Student: The target is an IclR family transcriptional regulator from the Rhizobium/Agrobacterium group: MIEPKHGSPIVEKTAHLLEAVADARTGISLAALVDQLGVPRSTVYRILNSLAAHGLVARVNGGASYELGPKFVELARRISPGADRATVIEAARPILTAAADRIFESFRLAAPEGNEMMTIFAASSPGDYSLFIKVGSRSPKHVGAAGKLALAYSDYGDIEAYCSVGLEGKTPYTITDPEALKEALVEIRRNGCAEDNQESNLGLRAFAAPVFDSEGRLVATISVPFIGEATPDRARAIKREVVEGAAILTKAINGKQPLSK

The starting nanobody is: QVQLQESGGGLVQAGGSLRLSCAASGYTSSLVITGWYRQAPGKEREFVAAIDRRGNTAYADSVKGRFTISRDNAKNTVYLQMNSLKPEDTAVYYCAASTSVDDDYEYWGQGTQVTVSS

Backbone model:
Amino acid sequence: MIEPKHGSPIVEKTAHLLEAVADARTGISLAALVDQLGVPRSTVYRILNSLAAHGLVARVNGGASYELGPKFVELARRISPGADRATVIEAARPILTAAADRIFESFRLAAPEGNEMMTIFAASSPGDYSLFIKVGSRSPKHVGAAGKLALAYSDYGDIEAYCSVGLEGKTPYTITDPEALKEALVEIRRNGCAEDNQESNLGLRAFAAPVFDSEGRLVATISVPFIGEATPDRARAIKREVVEGAAILTKAINGKQPLSK
Amino acid sequence: QVQLQESGGGLVQAGGSLRLSCAASGYTSSLVITGWYRQAPGKEREFVAAIDRRGNTAYADSVKGRFTISRDNAKNTVYLQMNSLKPEDTAVYYCAASTSVDDDYEYWGQGTQVTVSS
């Protein structure tokens, strides 16, 4: 991205700093921020102090490191005062955490954003056994289970617009023909569930199910990625938990299924 | 922060076997998927196999039943046992690893040559 010609250097540094803090999984130290940003230590320190004073970063690990602060949650709610993303995430947290613990799989909550699906929450069991899902990750809608599900519940005009710019292939299994995609979307809409069979990454599969708001609009998807060929029993268990979790979450946010099938 | 080193390549007659090793060093606790890719001269790099930390595996159709991927978590090493080798298996084999299911493979080894003679 080209830097704004008349931008404020301190604001640009602050934006980059916030992204670096957000990308760290367990917090990031002042020294690491200085190294990563290439900005003088005193400048980084002053930025952090100002952000902390406004709740935009929080000191963690006894003050040795920083993470994003709770002010961002408050600000995000003001962007969408209705059934907002934060409300869906908070309702999802206990549901998906319990499901992840039951079957030792990682659960993704994703929301549509333009032509992409963005991961807005993930739950996994502690330890080395669950695949890591990156909150904030994005993928084209036609590539994975969550995105195809979102397209299947989109208006026809939106599906046409999506297809008109070309369908990039990520693997030999990615659907890159618009007519083949539309046929798959009809099937997905009929089933109420979508599958990714190596379309986003070779060797990876996923199931996804929709979460609806009170107006019957798809506002999020629940999905579980997994590696390899699943036994019939494992595949059924994953799919059941995904579908059941989506239904429970839809109820938890006072959502309803759309009328057409 | 993560380095991957392949070993075990070489020349082998058709029908023979080789075992490739991929040793990981550095911040290896962040790796969630490790896999093998191969590239023959003039061809695109292709997927061979992958394994997660739980030991779940995936294989390309062309190698199912002949190749076995496994891991030794104590040594931070992933293995590819290649049996019943065919001349079309001739390629440079690359170890690759990722910290997330959402990213392309972030870390790649330098590759090891496997040559299968008829």
């Amino acid at each position: 991205m080209i830097e704004p010609k008349h931008g404020s250097p301190i604001v640009e540094k602050t934006a980059h700093l916030l992204e670096a803090v957000a990308d760290a999984r367990t917090g990031i130290s002042l020294a690491a921020l200085v190294d990563q940003l290439g900005v003088p230590r005193s400048t980084v320190y002053r930025i952090l102090n100002s952000l902390a004073a406004h709740g935009l970063v929080a000191r963690v690990n006894g003050g040795a490191s920083y993470e994003l602060g709770p002010k961002f949650v408050e600000l995000a709610r003001r962007i969408s005062p209705g059934a907002d993303r934060a409300t869906v995430i908070e309702a999802a947290r206990p549901i998906l955490t319990a499901a992840a613990d039951r079957i030792f799989e990682s659960f993704r909550l994703a929301a549509p954003e333009g032509n992409e699906m963005m991961t807005i929450f993930a739950a996994s069991s502690p330890g080395d056994y669950s695949l890591f899902i990156k909150v904030g990750s994005r993928s084209p809608k036609h590539v994975g289970a969550a995105g195809k599900l979102a397209l299947a519940y989109s208006d026809y005009g939106d599906i046409e617009a999506y297809c008109s710019v070309g369908l990039e292939g990520k693997t030999p299994y990615t659907i890159t023909d618009p007519e083949a995609l539309k046929e798959a979307l009809v099937e997905i809409r009929r089933n109420g569930c979508a599958e990714d069979n190596q379309e986003s990454n070779l060797g990876l599969r996923a199931f996804a199910a929709p979460v609806f708001d009170s107006e019957g609009r798809l506002v999020a998807t629940i999905s579980v990625p997994f590696i390899g060929e699943a036994t019939p029993d494992r595949a059924r268990a994953i799919k059941r938990e995904v579908v059941e979790g989506a239904a429970i979450l839809t109820k938890a946010i006072n959502g309803k299924q759309p009328l057409s099938k | 922060q993560v380095q991957l080193q392949e070993s075990g390549g070489g020349l082998v007659q058709a029908g023979g076997s080789l075992r490739l090793s991929c040793a990981a060093s550095g911040y290896t606790s962040s790796l969630v998927i490790t896999g093998w890719y191969r590239q023959a001269p003039g061809k695109e790099r292709e997927f061979v196999a992958a394994i997660d930390r739980r030991g779940n595996t995936a294989y390309a159709d062309s190698v199912k039943g002949r190749f076995t991927i496994s891991r030794d978590n104590a040594k931070n090493t992933v293995y590819l046992q290649m049996n019943s080798l065919k001349p079309e298996d001739t390629a440079v084999y690359y170890c690759a690893a990722s910290t997330s299911v959402d990213d392309d493979y972030e870390y790649w080894g330098q590759g090891t040559q496997v040559t299968v003679s008829s």

All structures and effects of sequence changes here are inferred from computational predictions, not measured.

The first mutant is Arg54Ser/Ser100Thr/Asp103Asn, numbering sequentially along each chain. In CDR2, Arg54 forms a salt bridge with target Glu105, hydrogen-bonds to the Phe104 backbone and lies against Tyr129. In CDR3, Ser100 hydrogen-bonds to the backbone of target Phe132, and Asp103 pairs with target Lys134. Claim: this mutant is a better predicted binder than the parent sequence. Agree or disagree?

Tutor: Disagree; it is predicted to bind far worse, with no reliable placement on the target. Removing the charges behind both salt bridges may be responsible, but the replacements cannot be judged separately.

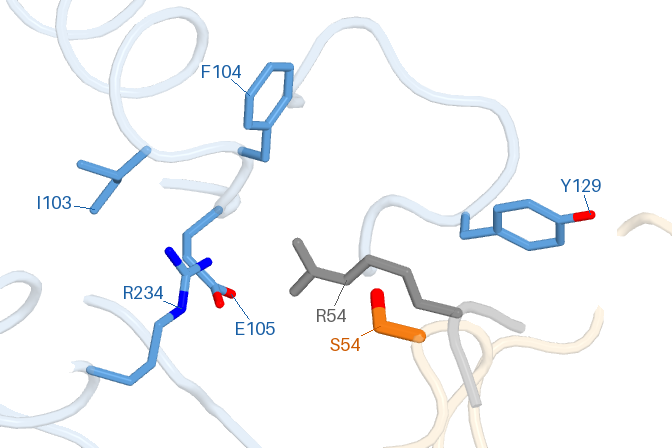
Arg54Ser near target Phe104, Glu105 and Tyr129, with the old side chain gray, the new one orange and target residues blue. These views use one predicted model apiece and draw its polar contacts as dashes; the description keeps to bonds found in a majority of the models.

Student: In CDR2, Asp52 rests against target Ile227, Arg53 grazes target Asp128, and Thr57 skims target residues Ile227 to Glu229. Does Asp52Ala/Arg53Lys/Thr57Ser strengthen or weaken the complex?

Tutor: It greatly weakens the predicted complex. No dependable binding arrangement emerges, so contacts cannot tell us why.

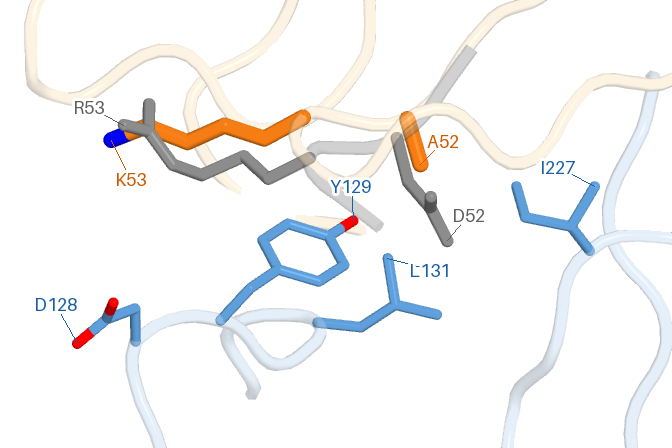
Asp52Ala/Arg53Lys near target Asp128, Tyr129, Leu131 and Ile227.

Student: Starting from those same residues and contacts, predict the direction in which Asp52Glu/Arg53Lys/Thr57Ala shifts affinity.

Tutor: Upward; predicted affinity rises, and this becomes the parent sequence. Glu52 reaches target Leu131 as well as Ile227, Lys53 meets target Tyr129, and Ala57 makes a backbone-to-backbone hydrogen bond with target Glu229. Binder Val101 also gains contact with target Leu204. The previous mutant has Lys53 too, so the difference between them lies at 52 and 57. Glutamate's longer reach may help, or alanine may let the backbones approach.

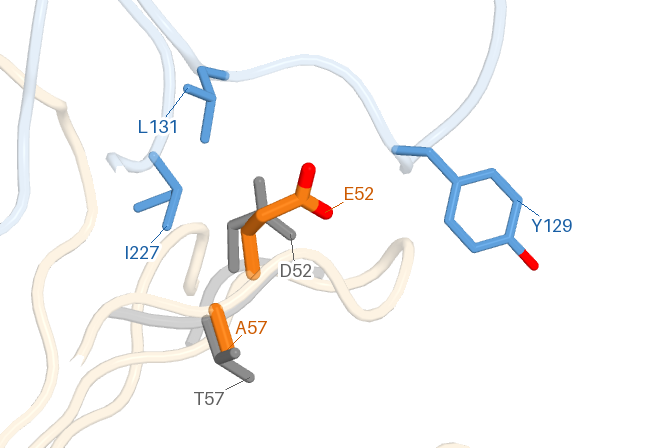
Asp52Glu/Thr57Ala with target Tyr129, Leu131 and Ile227.

Student: Ser98 in CDR3 has no lasting contact with the target. Does Ser98Met bind more tightly than the parent sequence?

Tutor: Yes, it is predicted to bind more tightly, and Met98 is carried forward. It only brushes target Asn201, but in CDR1, Val32 now meets target Leu131 and Phe132, and Ile33 also reaches that leucine. The benefit may be indirect, with methionine settling the binder's loops against this hydrophobic patch.

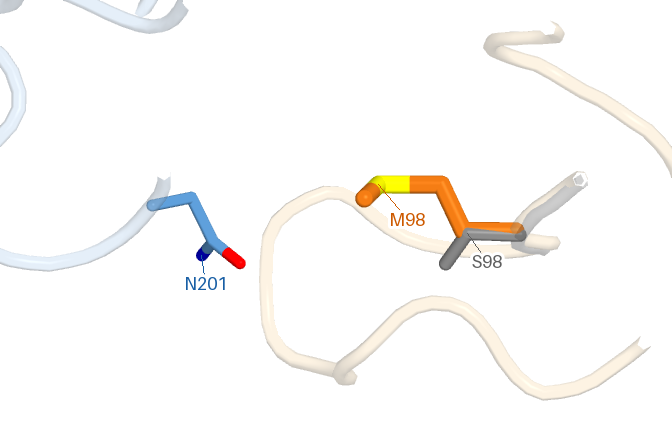
Ser98Met beside target Asn201, with the old binder laid onto the new pose.

Student: Ala50 in CDR2 scarcely reaches target Ile227. Claim: Ala50Ile makes a better binder. Agree or disagree?

Tutor: Disagree; predicted binding is about equal, so Ala50 stays. Isoleucine fits against target Gly203, Leu204 and Ile227, but the binder loses Ala57's backbone bond, Phe47's contact with target Gly203 and Val101's with target Ile133. The gains and losses seem to cancel.

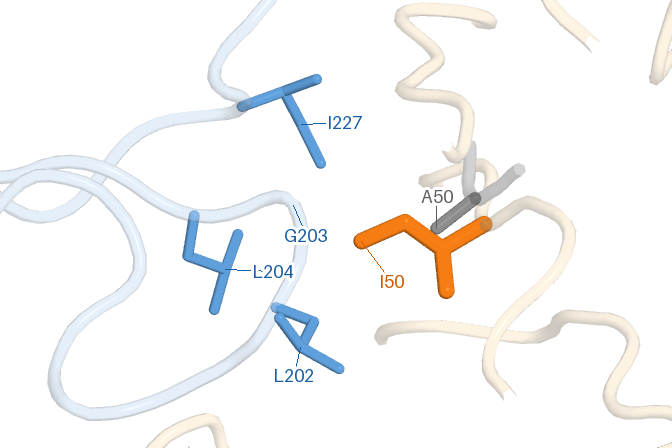
Ala50Ile among target Leu202, Gly203, Leu204 and Ile227.

Student: Tyr27 in CDR1 grazes target Thr26, and Lys53 lies against target Tyr129, near the like-charged Arg25. Asp102 in CDR3 forms a salt bridge with target Arg108 and hydrogen-bonds to Ser137 and the Lys134 backbone. Does Tyr27Ser/Lys53Arg/Asp102Gln strengthen or weaken the complex?

Tutor: It weakens the modelled complex and is dropped. Ser27 makes no stable contact, and Arg53 keeps target Tyr129. Gln102 touches target Arg108, Ile133 and Ser137 without aspartate's salt bridge or hydrogen bonds, and neighbouring binder Asp103 loses its salt bridge too. Disrupting this polar network is the likeliest cause, though Asp102Gln is not isolated.

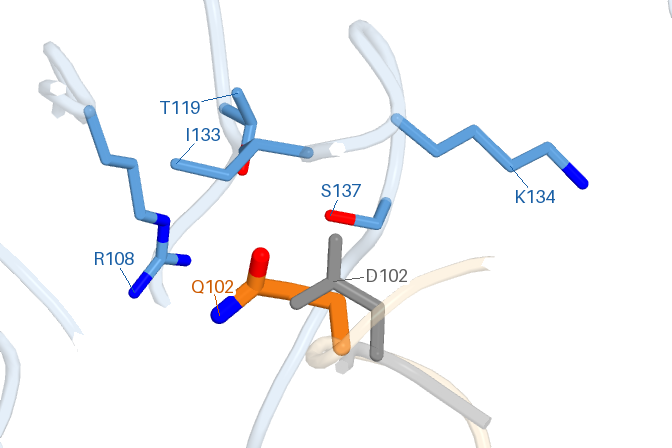
Asp102Gln near target Arg108, Ile133, Lys134 and Ser137.

Student: Binder Arg54 still engages target Phe104, Glu105 and Tyr129, but sits near the target's positive Arg234. Which way does Arg54Ile shift affinity?

Tutor: Downward; predicted affinity drops sharply, so Arg54 stays. Isoleucine keeps the Tyr129 contact but supplies neither the salt bridge nor the hydrogen bond. Those apparently outweigh any repulsion from Arg234.

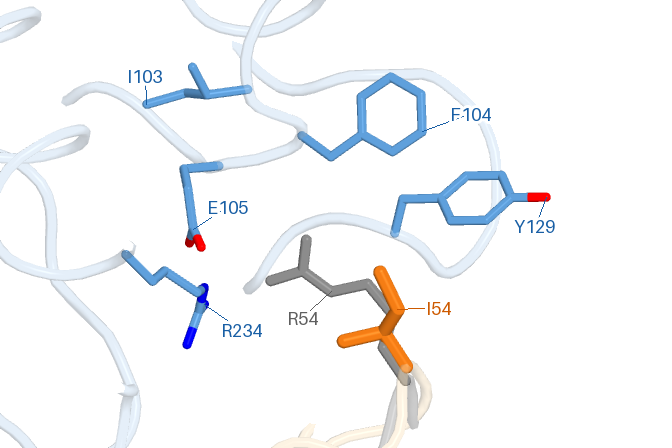
Arg54Ile near target Phe104, Glu105, Tyr129 and Arg234.

Student: Binder Lys53 touches target Tyr129, Ala57 bonds to the backbone of target Glu229, and Ala58 sits against target Gly203 and Ile227. Does Lys53Phe/Ala57His/Ala58Ile bind more tightly?

Tutor: No; computed binding is far weaker, and the parent sequence stands. Phe53 keeps its tyrosine contact and Ile58 extends to target Gly228 and Glu229, but His57 lacks the backbone bond, and binder Tyr59 loses Glu229 as well. The added bulk may crowd this target loop, although no single replacement can be blamed.

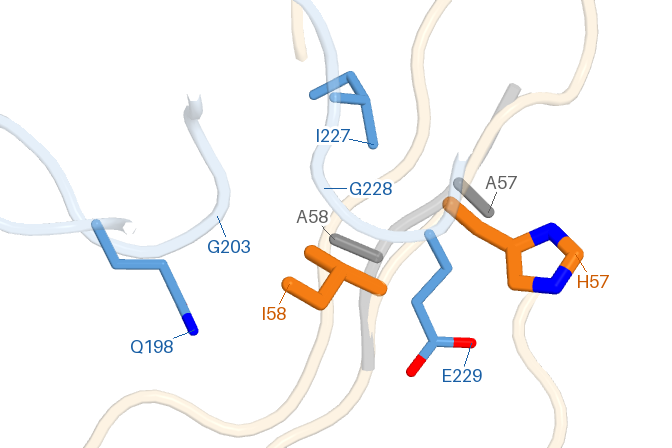
Ala57His/Ala58Ile near target Gly203, Ile227, Gly228 and Glu229.

Student: Binder Tyr27 makes only glancing contact with target Thr26. Claim: Tyr27Thr is a better binder. Agree or disagree?

Tutor: Disagree; it is predicted to be about equal, and Tyr27 stays. Thr27 has no persistent target contact, and binder Val32 loses target Leu131 at little apparent cost. The aromatic ring seems to contribute little.

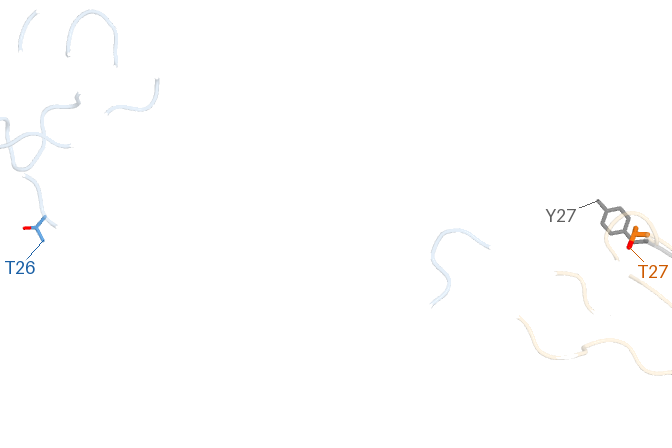
Tyr27Thr beside target Thr26.

Student: Asn56 in CDR2 lightly touches target Ile227 and Arg234. Predict the direction in which Asn56Val shifts affinity.

Tutor: Downward; affinity is expected to drop, so Asn56 stays. Valine actually sits more fully against Ile227, so the contacts do not explain the loss.

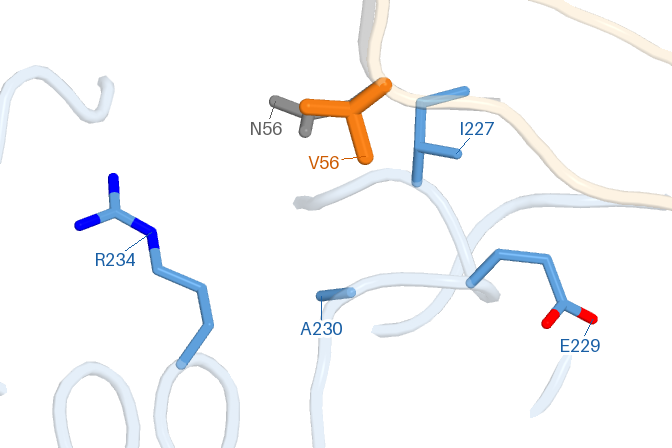
Asn56Val near target Ile227, Glu229 and Arg234.

Student: Binder Arg54 and Asp103 pair with target Glu105 and Lys134 respectively, while Ser100 bonds to the backbone of target Phe132. Does Arg54Pro/Ser100Met/Asp103Lys strengthen or weaken the complex?

Tutor: It severely weakens the predicted complex and is discarded. Its position on the target is uncertain. Plausibly, proline and methionine remove polar bonds while lysine repels target Lys134, but their separate effects are unknown.

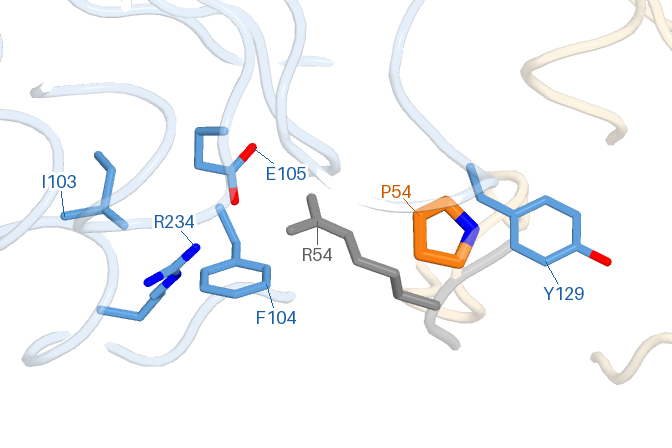
Arg54Pro near target Phe104, Glu105 and Tyr129.

Student: Binder Ala57 holds target Glu229 backbone to backbone. Does Ala57Leu bind more tightly than the parent sequence?

Tutor: No; predicted binding is much weaker, so Ala57 stays. Leucine merely skims target Ile227 to Glu229, and the hydrogen bond disappears. Binder Val32, Lys53 and Tyr59 also lose target Phe132, Tyr129 and Glu229 respectively. Threonine and histidine lack that bond too, suggesting that larger side chains hold the backbones apart.

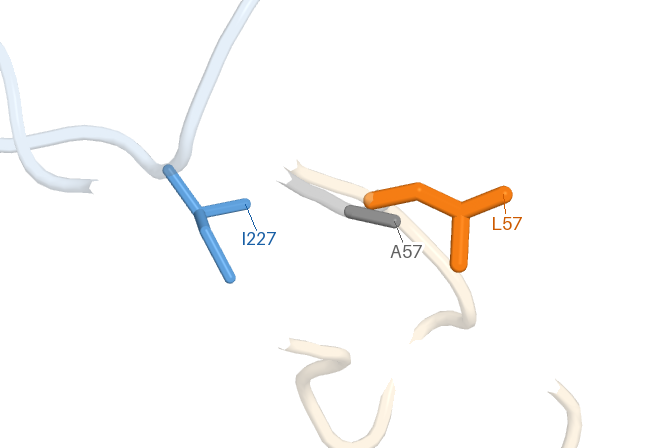
Ala57Leu beside target Ile227.

Student: Binder Val32 and Ile33 together cover target Leu131, Phe132 and Leu204. Val101 nestles among target Leu131, Ile133, Leu204 and Pro225, its backbone bonding to Phe132 and Asn201. Claim: Val32Ile/Ile33Trp/Val101Gln is a better binder. Agree or disagree?

Tutor: Disagree; it is predicted to bind far worse and is not kept. No convincing bound arrangement appears. Tryptophan may be too large for this hydrophobic patch, or glutamine too polar, but the effects cannot be separated.

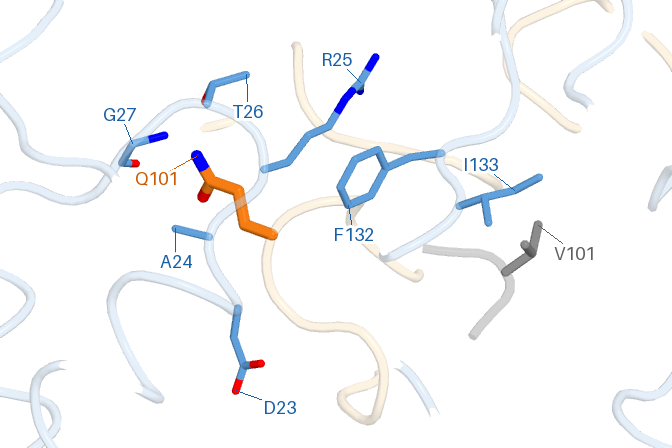
Val101Gln with target Arg25, Thr26, Phe132 and Ile133, the mutant laid onto the parent's pose.

Student: Ile51 in CDR2 just brushes target Ile227. Does Ile51Leu strengthen or weaken the complex?

Tutor: It weakens the computed complex, so Ile51 stays. Leucine makes the same faint contact, which leaves the loss unexplained.

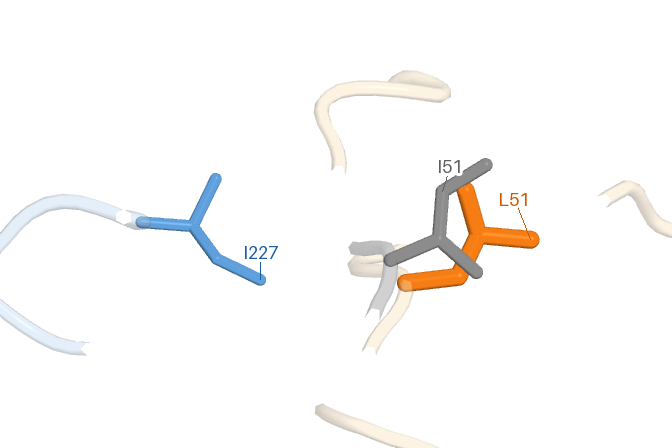
Ile51Leu beside target Ile227.

Student: Which design is best overall?

Tutor: Asp52Glu/Arg53Lys/Thr57Ala/Ser98Met, which is predicted to bind far better than the starting nanobody: QVQLQESGGGLVQAGGSLRLSCAASGYTSSLVITGWYRQAPGKEREFVAAIEKRGNAAYADSVKGRFTISRDNAKNTVYLQMNSLKPEDTAVYYCAAMTSVDDDYEYWGQGTQVTVSS

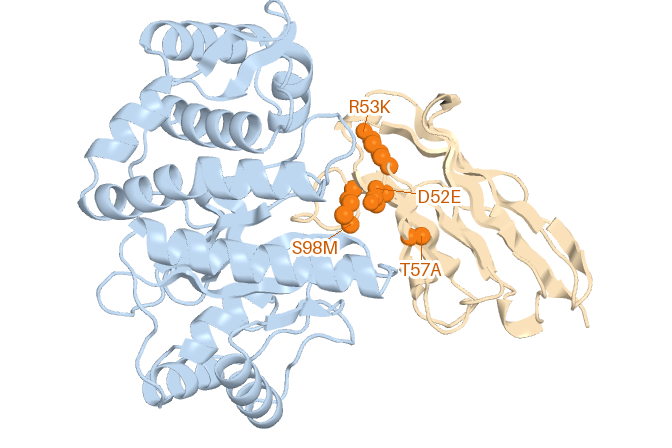
The final complex, with the target pale blue, the binder pale orange and side chains that differ from the start as orange spheres.

Student: What does this target want from a binder?

Tutor: The predictions favor a hydrophobic core with matched charges around it. Binder Val32, Ile33 and Val101 supply modest nonpolar side chains to the target patch around Leu131 and Leu204, perhaps helped indirectly by Met98. Arginine at 54 suits target Glu105, and aspartates at 102 and 103 suit target Arg108 and Lys134. Evidence for those aspartates and the three core residues comes only from combined replacements.

Along the target's Ile227 to Glu229 loop, the predictions favor Glu52 together with a small alanine at 57, where the backbones hydrogen-bond. They disfavor bulk at 57, removing the paired charges, and even the modest-looking Ile51Leu and Asn56Val. Extra hydrophobic contact brings no predicted gain where it costs the backbone bond to target Glu229.